Biochemist: The target is a thioesterase domain-containing protein from Pseudomonadota: MCSKRSLRMADNWHMQIRVQMAHTDCTGVVYHANYLNFMEMARSELFSRLCQEHGLTVPQFYQMYGFFVVHGVNITYKQPLRLAEKATVVSRVVKRSRVQTVWHQAVYRGDSANKQLCTDAQVKLAFVNKAMRPAKMPDWLWSTNTEVST

The starting design is a 93-residue minibinder: MRPLTPEQRAELRRVIERVVREWNAGLDADSMSPAELRALAESILDSAERHLLFGGSVNVNFLNPDGRVISLRIRRRGDELTMRLSRSDSADS

Where do they meet?

Structural biologist: Binder residues 57 to 63 pair, backbone to backbone, with the target strand from H71 to Y77. The binder's second helix lies against target N34, L36, N37 and E40, while its first helix and the following loop reach target Y77 to R82. Every structure and outcome here is a prediction, with no affinity measured.

Biochemist: Taking the start as the current lead, is the binder with R50K + H51W + V60Y + L63Y predicted to be stronger, weaker or unchanged?

Structural biologist: Much weaker. K50 keeps the salt bridge to target E40 but loses the hydrogen bond to N37; arginine's branched tip probably serves two partners better. The bulkier W51 and Y60 find no new partners, and Y63 loses target K78.

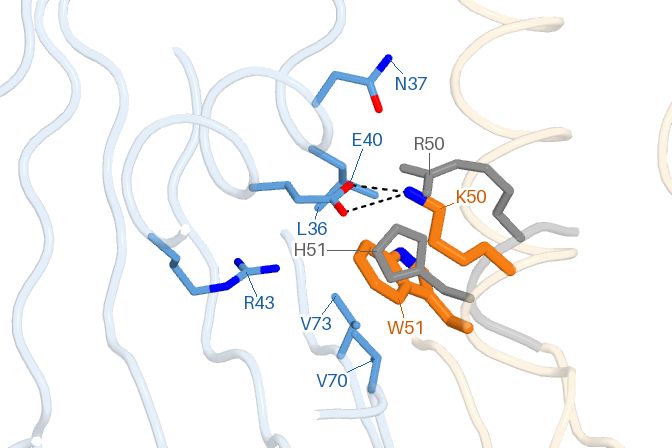
H51W and R50K near target L36, N37, E40, V70 and V73, with old side chains gray, new ones orange and target residues blue. In every panel, a dashed line is a polar contact in that particular model; some don't hold up in repeat predictions, and the text doesn't count them.

Biochemist: Is D30M + M32R + N61K + L63P expected to engage the target more strongly?

Structural biologist: No, far less strongly. The binder's loop lets go of target P80 and R82, and K61 lacks asparagine's hydrogen bonds to target N74 and T76. Proline has no backbone NH, which would explain why position 63 stops pairing with target Y77.

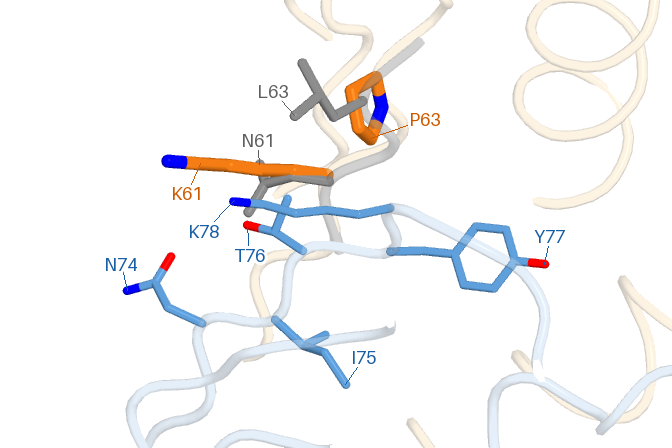
N61K and L63P beside target N74 to K78.

Biochemist: Should A39T + R50Y + V60W count as a predicted downgrade?

Structural biologist: Yes, a large one. T39 picks up target Y31, but the neutral Y50 only hydrogen-bonds to target E40, giving up the salt bridge and N37. W60 touches target I75 and Y77, as the much smaller valine does.

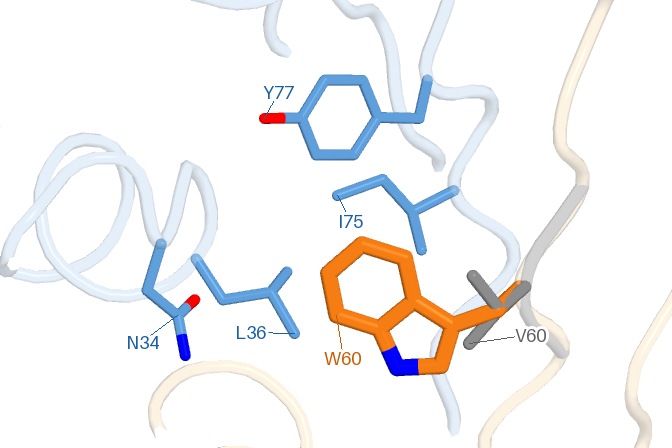
V60W near target N34, L36, I75 and Y77.

Biochemist: Would H51D + V60H + N61H be a stronger or weaker candidate?

Structural biologist: Weaker, the prediction suggests. The binder docks differently, with its two new histidines along target D11 to H14 and D51 paired with target R92. Aspartate probably suits the original hydrophobic patch, target L36, V70 and V73, poorly.

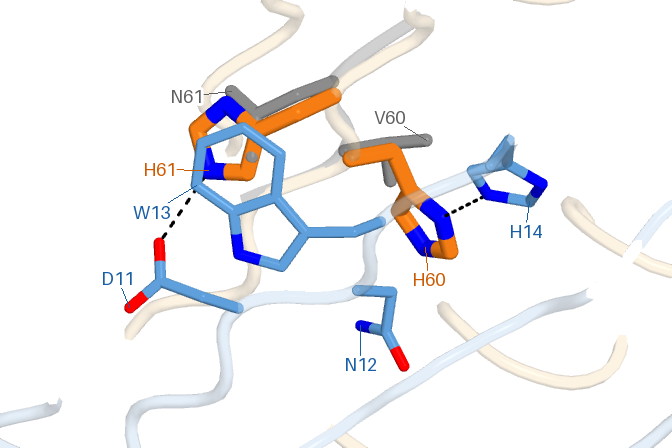
N61H and V60H by target D11 to H14, with the old binder laid onto the new pose.

Biochemist: Which bin does the prediction give D30G + M32F + N59F + P65R: stronger, weaker or unchanged?

Structural biologist: Weaker, by a lot. G30 loses target P80 and R82, and binder L40 slips off target Y77. F32 and F59 keep their predecessors' contacts, and R65 finds no lasting partner. Glycine may loosen the loop.

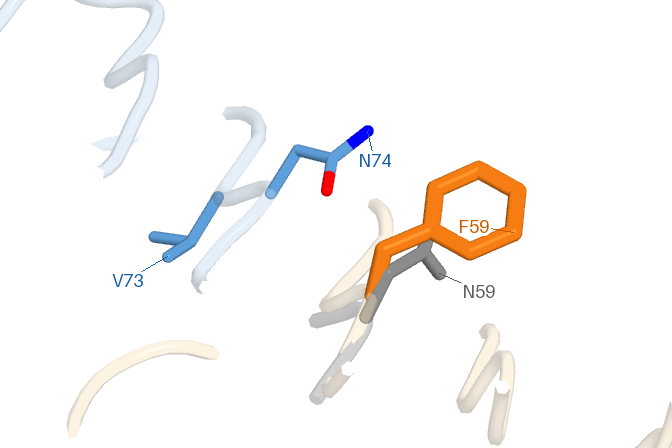
N59F beside target V73 and N74.

Biochemist: Does S31F + S57R + V60F + F62A improve modelled binding?

Structural biologist: No, it weakens it. F31 and R57 keep their backbone bonds, and F60 adds target L36. But A62 hardly reaches target Y77, and binder L40 loses it too, so that ring may be left poorly covered.

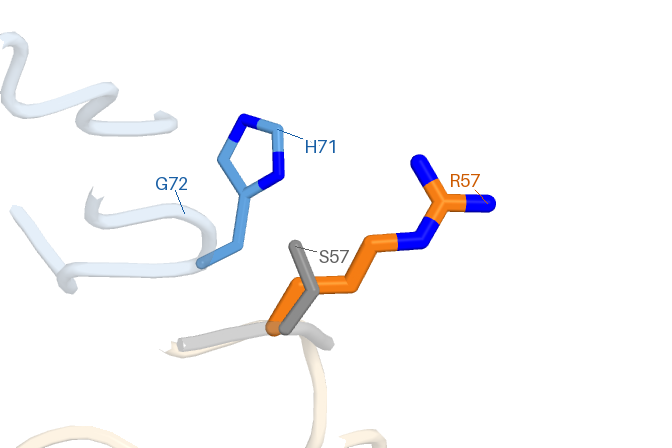
S57R beside target H71 and G72.

Biochemist: Is W23F + E36D + R50W + L63N a computed step down from the current lead?

Structural biologist: Yes, a steep one, with a different pose. F23 has no stable contact, D36 meets target Y31 and H32, and W50 trades target N37 and E40 for F67, V69 and M132. N63 takes over bonds that binder N61 made, suggesting the strand has slid two residues.

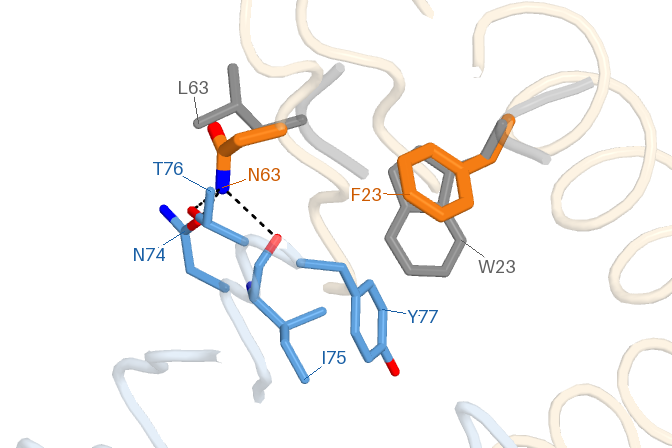
L63N and W23F with target N74 to Y77, the old binder laid onto the new pose.

Biochemist: Does D30A + E36K + I44V + R50Y look stronger or weaker in prediction?

Structural biologist: Weaker, and the pose shifts. A30 and the charge-reversed K36 both lose target R82, though K36 hydrogen-bonds to T27. The shorter V44 leaves target Y77, and Y50 only grazes target E40.

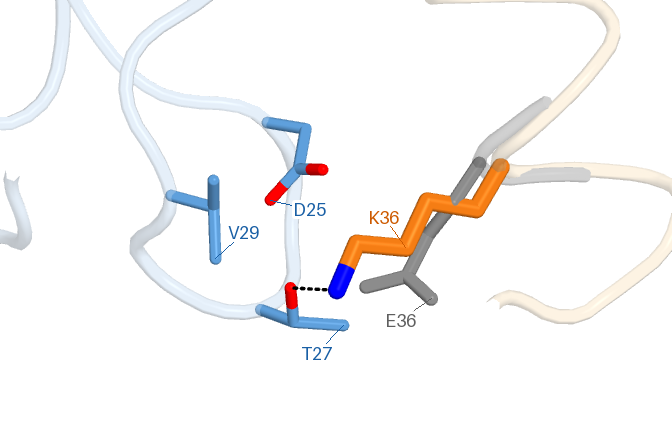
E36K near target D25, T27 and V29, with the old binder laid onto the new pose.

Biochemist: How would you sort W23F + D30L + R50A: stronger, weaker or unchanged?

Structural biologist: Predicted to be much weaker. A50 is too short for target N37 and E40, and F23 keeps only K78 of tryptophan's three target partners. L30 retains the backbone bond to target R82.

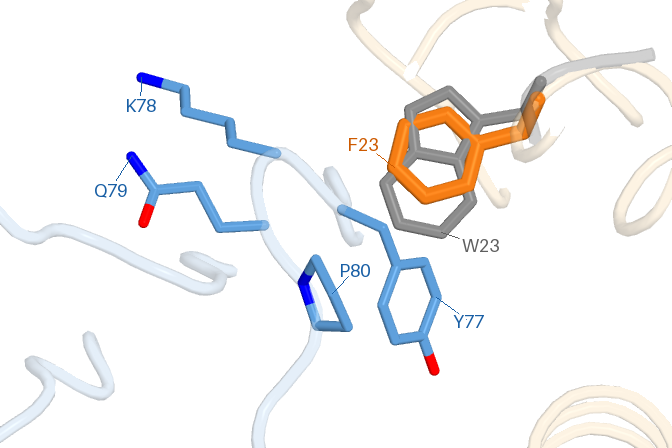
W23F beside target Y77 to P80.

Biochemist: Will W23R + M32R + L40E + N61K strengthen predicted binding?

Structural biologist: Yes, and it becomes the current lead. The pose shifts: the binder's loop releases target R82, and R32 forms a salt bridge with target D25. Binder E40 packs against target Y31 and H32, hydrogen-bonding to the histidine's side chain and backbone. Binder I44 and F62 also gain that histidine, though R23 only brushes it. K61 keeps the strand pairing but loses its side-chain bonds.

M32R and N61K also appear in the much weaker proline variant, so context matters. The acid at 40 is a plausible contributor, but nothing isolates it.

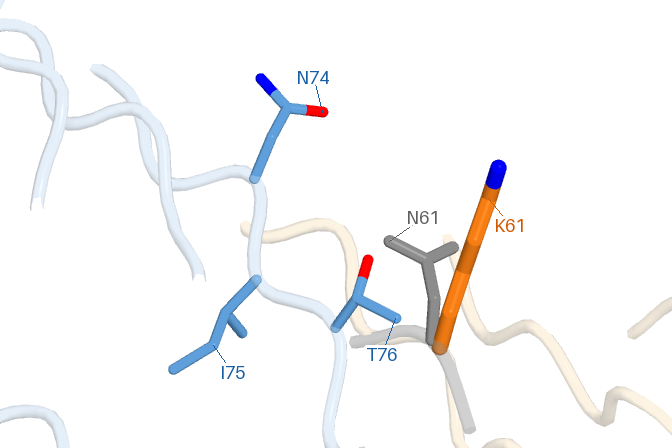
N61K beside target N74, I75 and T76.

Biochemist: Is E40D + I44L + F62M a downgrade in the prediction?

Structural biologist: No, an upgrade, and the new current lead. All three keep their target partners: Y31 and H32 for D40, H32 for L44, and H32 and Y77 for M62. Binder R23 gains a hydrogen bond to the backbone of target K78. The shorter acid and reshaped hydrophobic side chains may fit more snugly, though the contacts explain little.

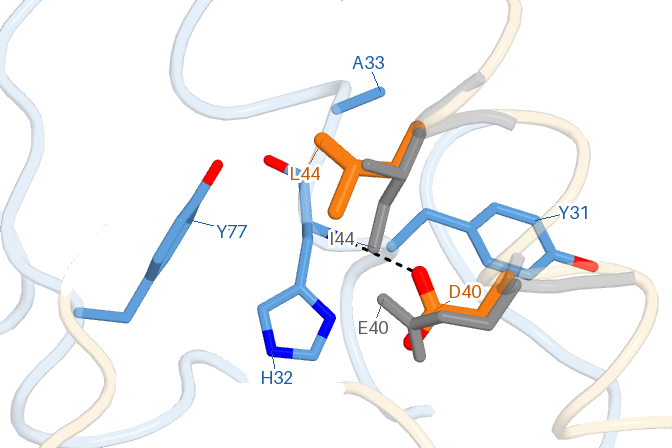
E40D and I44L around target Y31, H32, A33 and Y77.

Biochemist: Would D40M + K61N + L63Y make a stronger or weaker candidate?

Structural biologist: Weaker, as modelled. N61 restores hydrogen bonds to target N74 and T76, and Y63 adds packing on T76. But M40 cannot replace the carboxylate's bonds to target H32, binder L44 loses that histidine, and binder R23 loses target K78. Those losses seem to outweigh the gains.

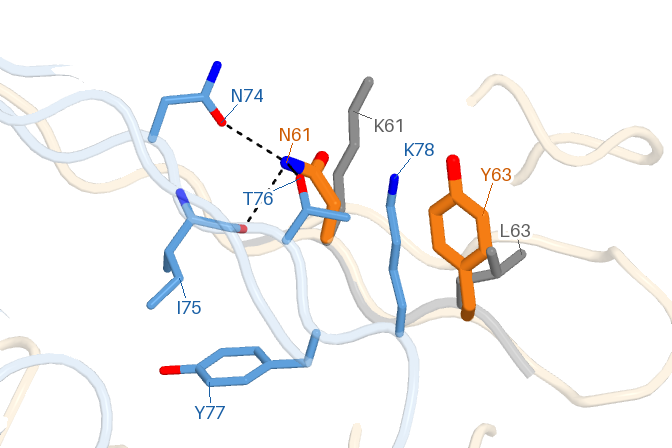
K61N and L63Y along target N74 to K78.

Biochemist: Is R50G + V58P + M62A predicted to be stronger, weaker or unchanged?

Structural biologist: Far weaker, and it cannot be placed reliably on the target. Glycine and alanine remove side chains that held target N37, E40, H32 and Y77, and proline could distort the pairing strand, but these are inferences.

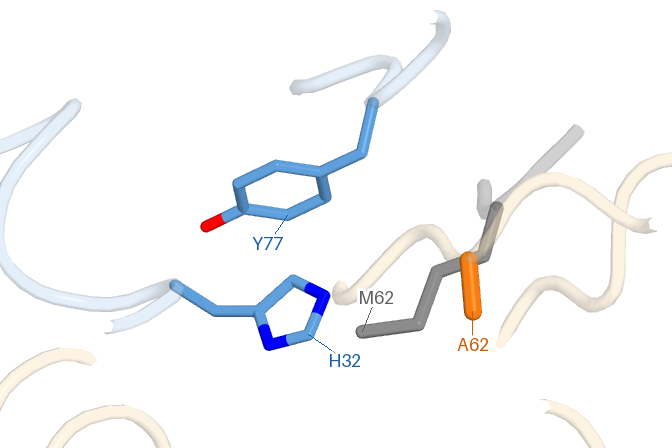
M62A near target H32 and Y77, with the variant laid onto the earlier design's pose.

Biochemist: Should we expect E36I + H51F + K61N to engage more strongly?

Structural biologist: No, about as strongly, so the current lead stays. I36 removes a negative charge beside target D25, F51 covers the same hydrophobic patch as histidine, and N61 regains its hydrogen bonds. Binder A39 loses target Y31. Sensible-looking contacts bring no clear net gain.

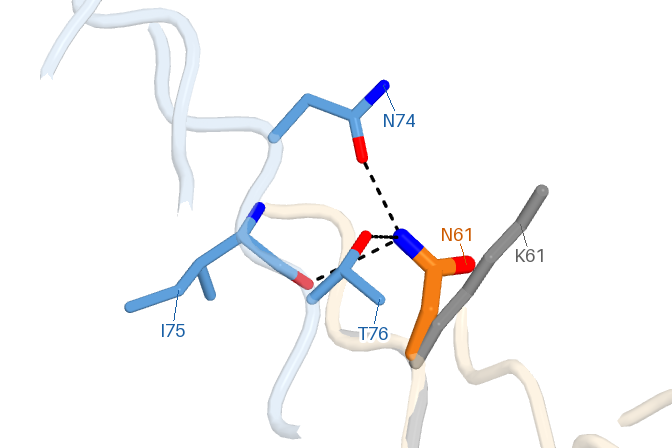
K61N next to target N74, I75 and T76.

Biochemist: Does S43A + L44I + N59L rank as a downgrade?

Structural biologist: Yes, a predicted downgrade. L59 keeps the backbone pairing but cannot hydrogen-bond to target N74 through its side chain, which may be the cost. I44 still touches target H32, and A43, like serine, makes little contact.

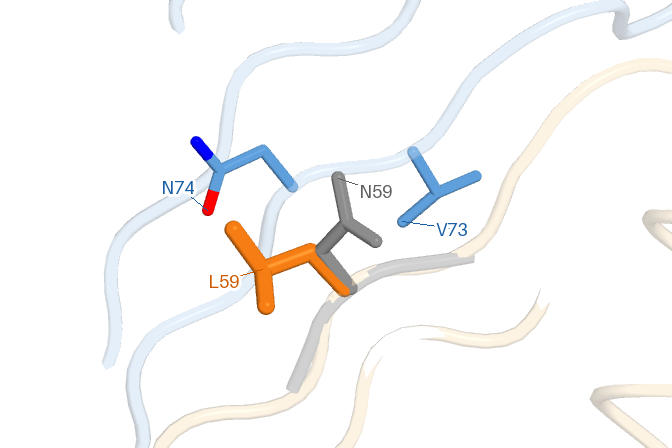
N59L beside target V73 and N74.

Biochemist: Is E36V + S43W + L44T a stronger or weaker prospect?

Structural biologist: Weaker, it seems from the prediction. V36 removes the like charge near target D25, and W43 packs on target Y31, A33 and N34. But the small, polar T44 scarcely reaches target H32, and that lost packing may matter more.

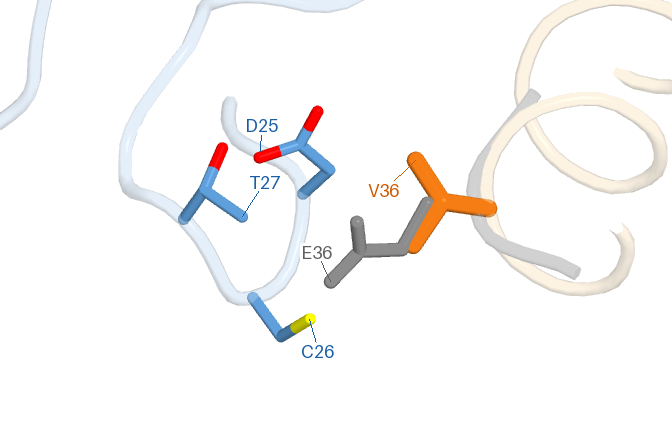
E36V near target D25, C26 and T27.

Biochemist: Where does the prediction put R23A + L44Y + L63M: stronger, weaker or unchanged?

Structural biologist: Essentially unchanged, so it is not kept. A23 loses hydrogen bonds to target H32 and K78. Y44 spreads across target H32, A33, L36 and Y77, hydrogen-bonding to the last, and M63 adds target T76. Gains and losses may cancel.

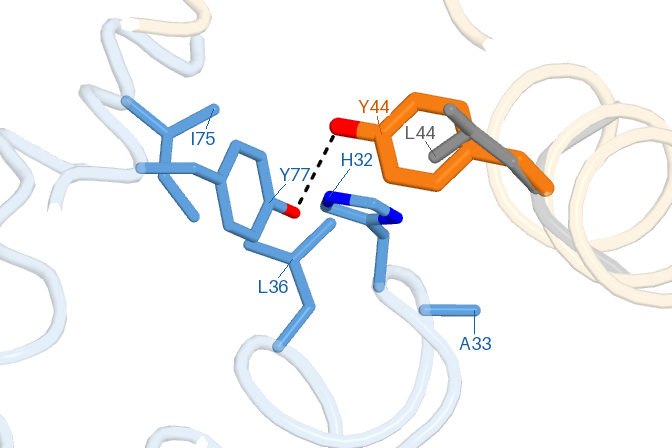
L44Y among target H32, A33, L36, I75 and Y77.

Biochemist: Which design comes out best?

Structural biologist: The one carrying W23R + M32R + L40D + I44L + N61K + F62M, which outranks the start and has a confidently predicted interface: MRPLTPEQRAELRRVIERVVRERNAGLDADSRSPAELRADAESLLDSAERHLLFGGSVNVKMLNPDGRVISLRIRRRGDELTMRLSRSDSADS

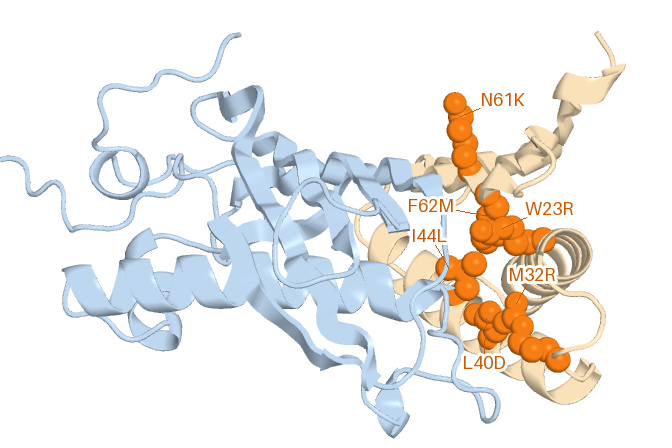
The final complex, with the target pale blue, the binder pale orange and side chains that differ from the start as orange spheres.

Biochemist: What does this target want from a binder?

Structural biologist: Mutations always come in groups here, so single-position preferences are inferred. The predictions favor an unbroken binder strand from 57 to 63 along target H71 to Y77, with asparagine at 59 for N74 and a compact valine at 60. They favor arginine at 50, bridging target N37 and E40; every variant replacing it fares worse. Histidine or phenylalanine at 51 can cover target L36, V70 and V73.

Around target H32, they favor an acid at binder 40 and substantial hydrophobic side chains at 44 and 62, with the latter also covering target Y77. Arginine at binder 32 complements target D25, while lysine or asparagine seems acceptable at 61. They argue against proline in the strand, aromatics at 60, alanine at 62, and trading hydrogen bonds or salt bridges for bulk alone.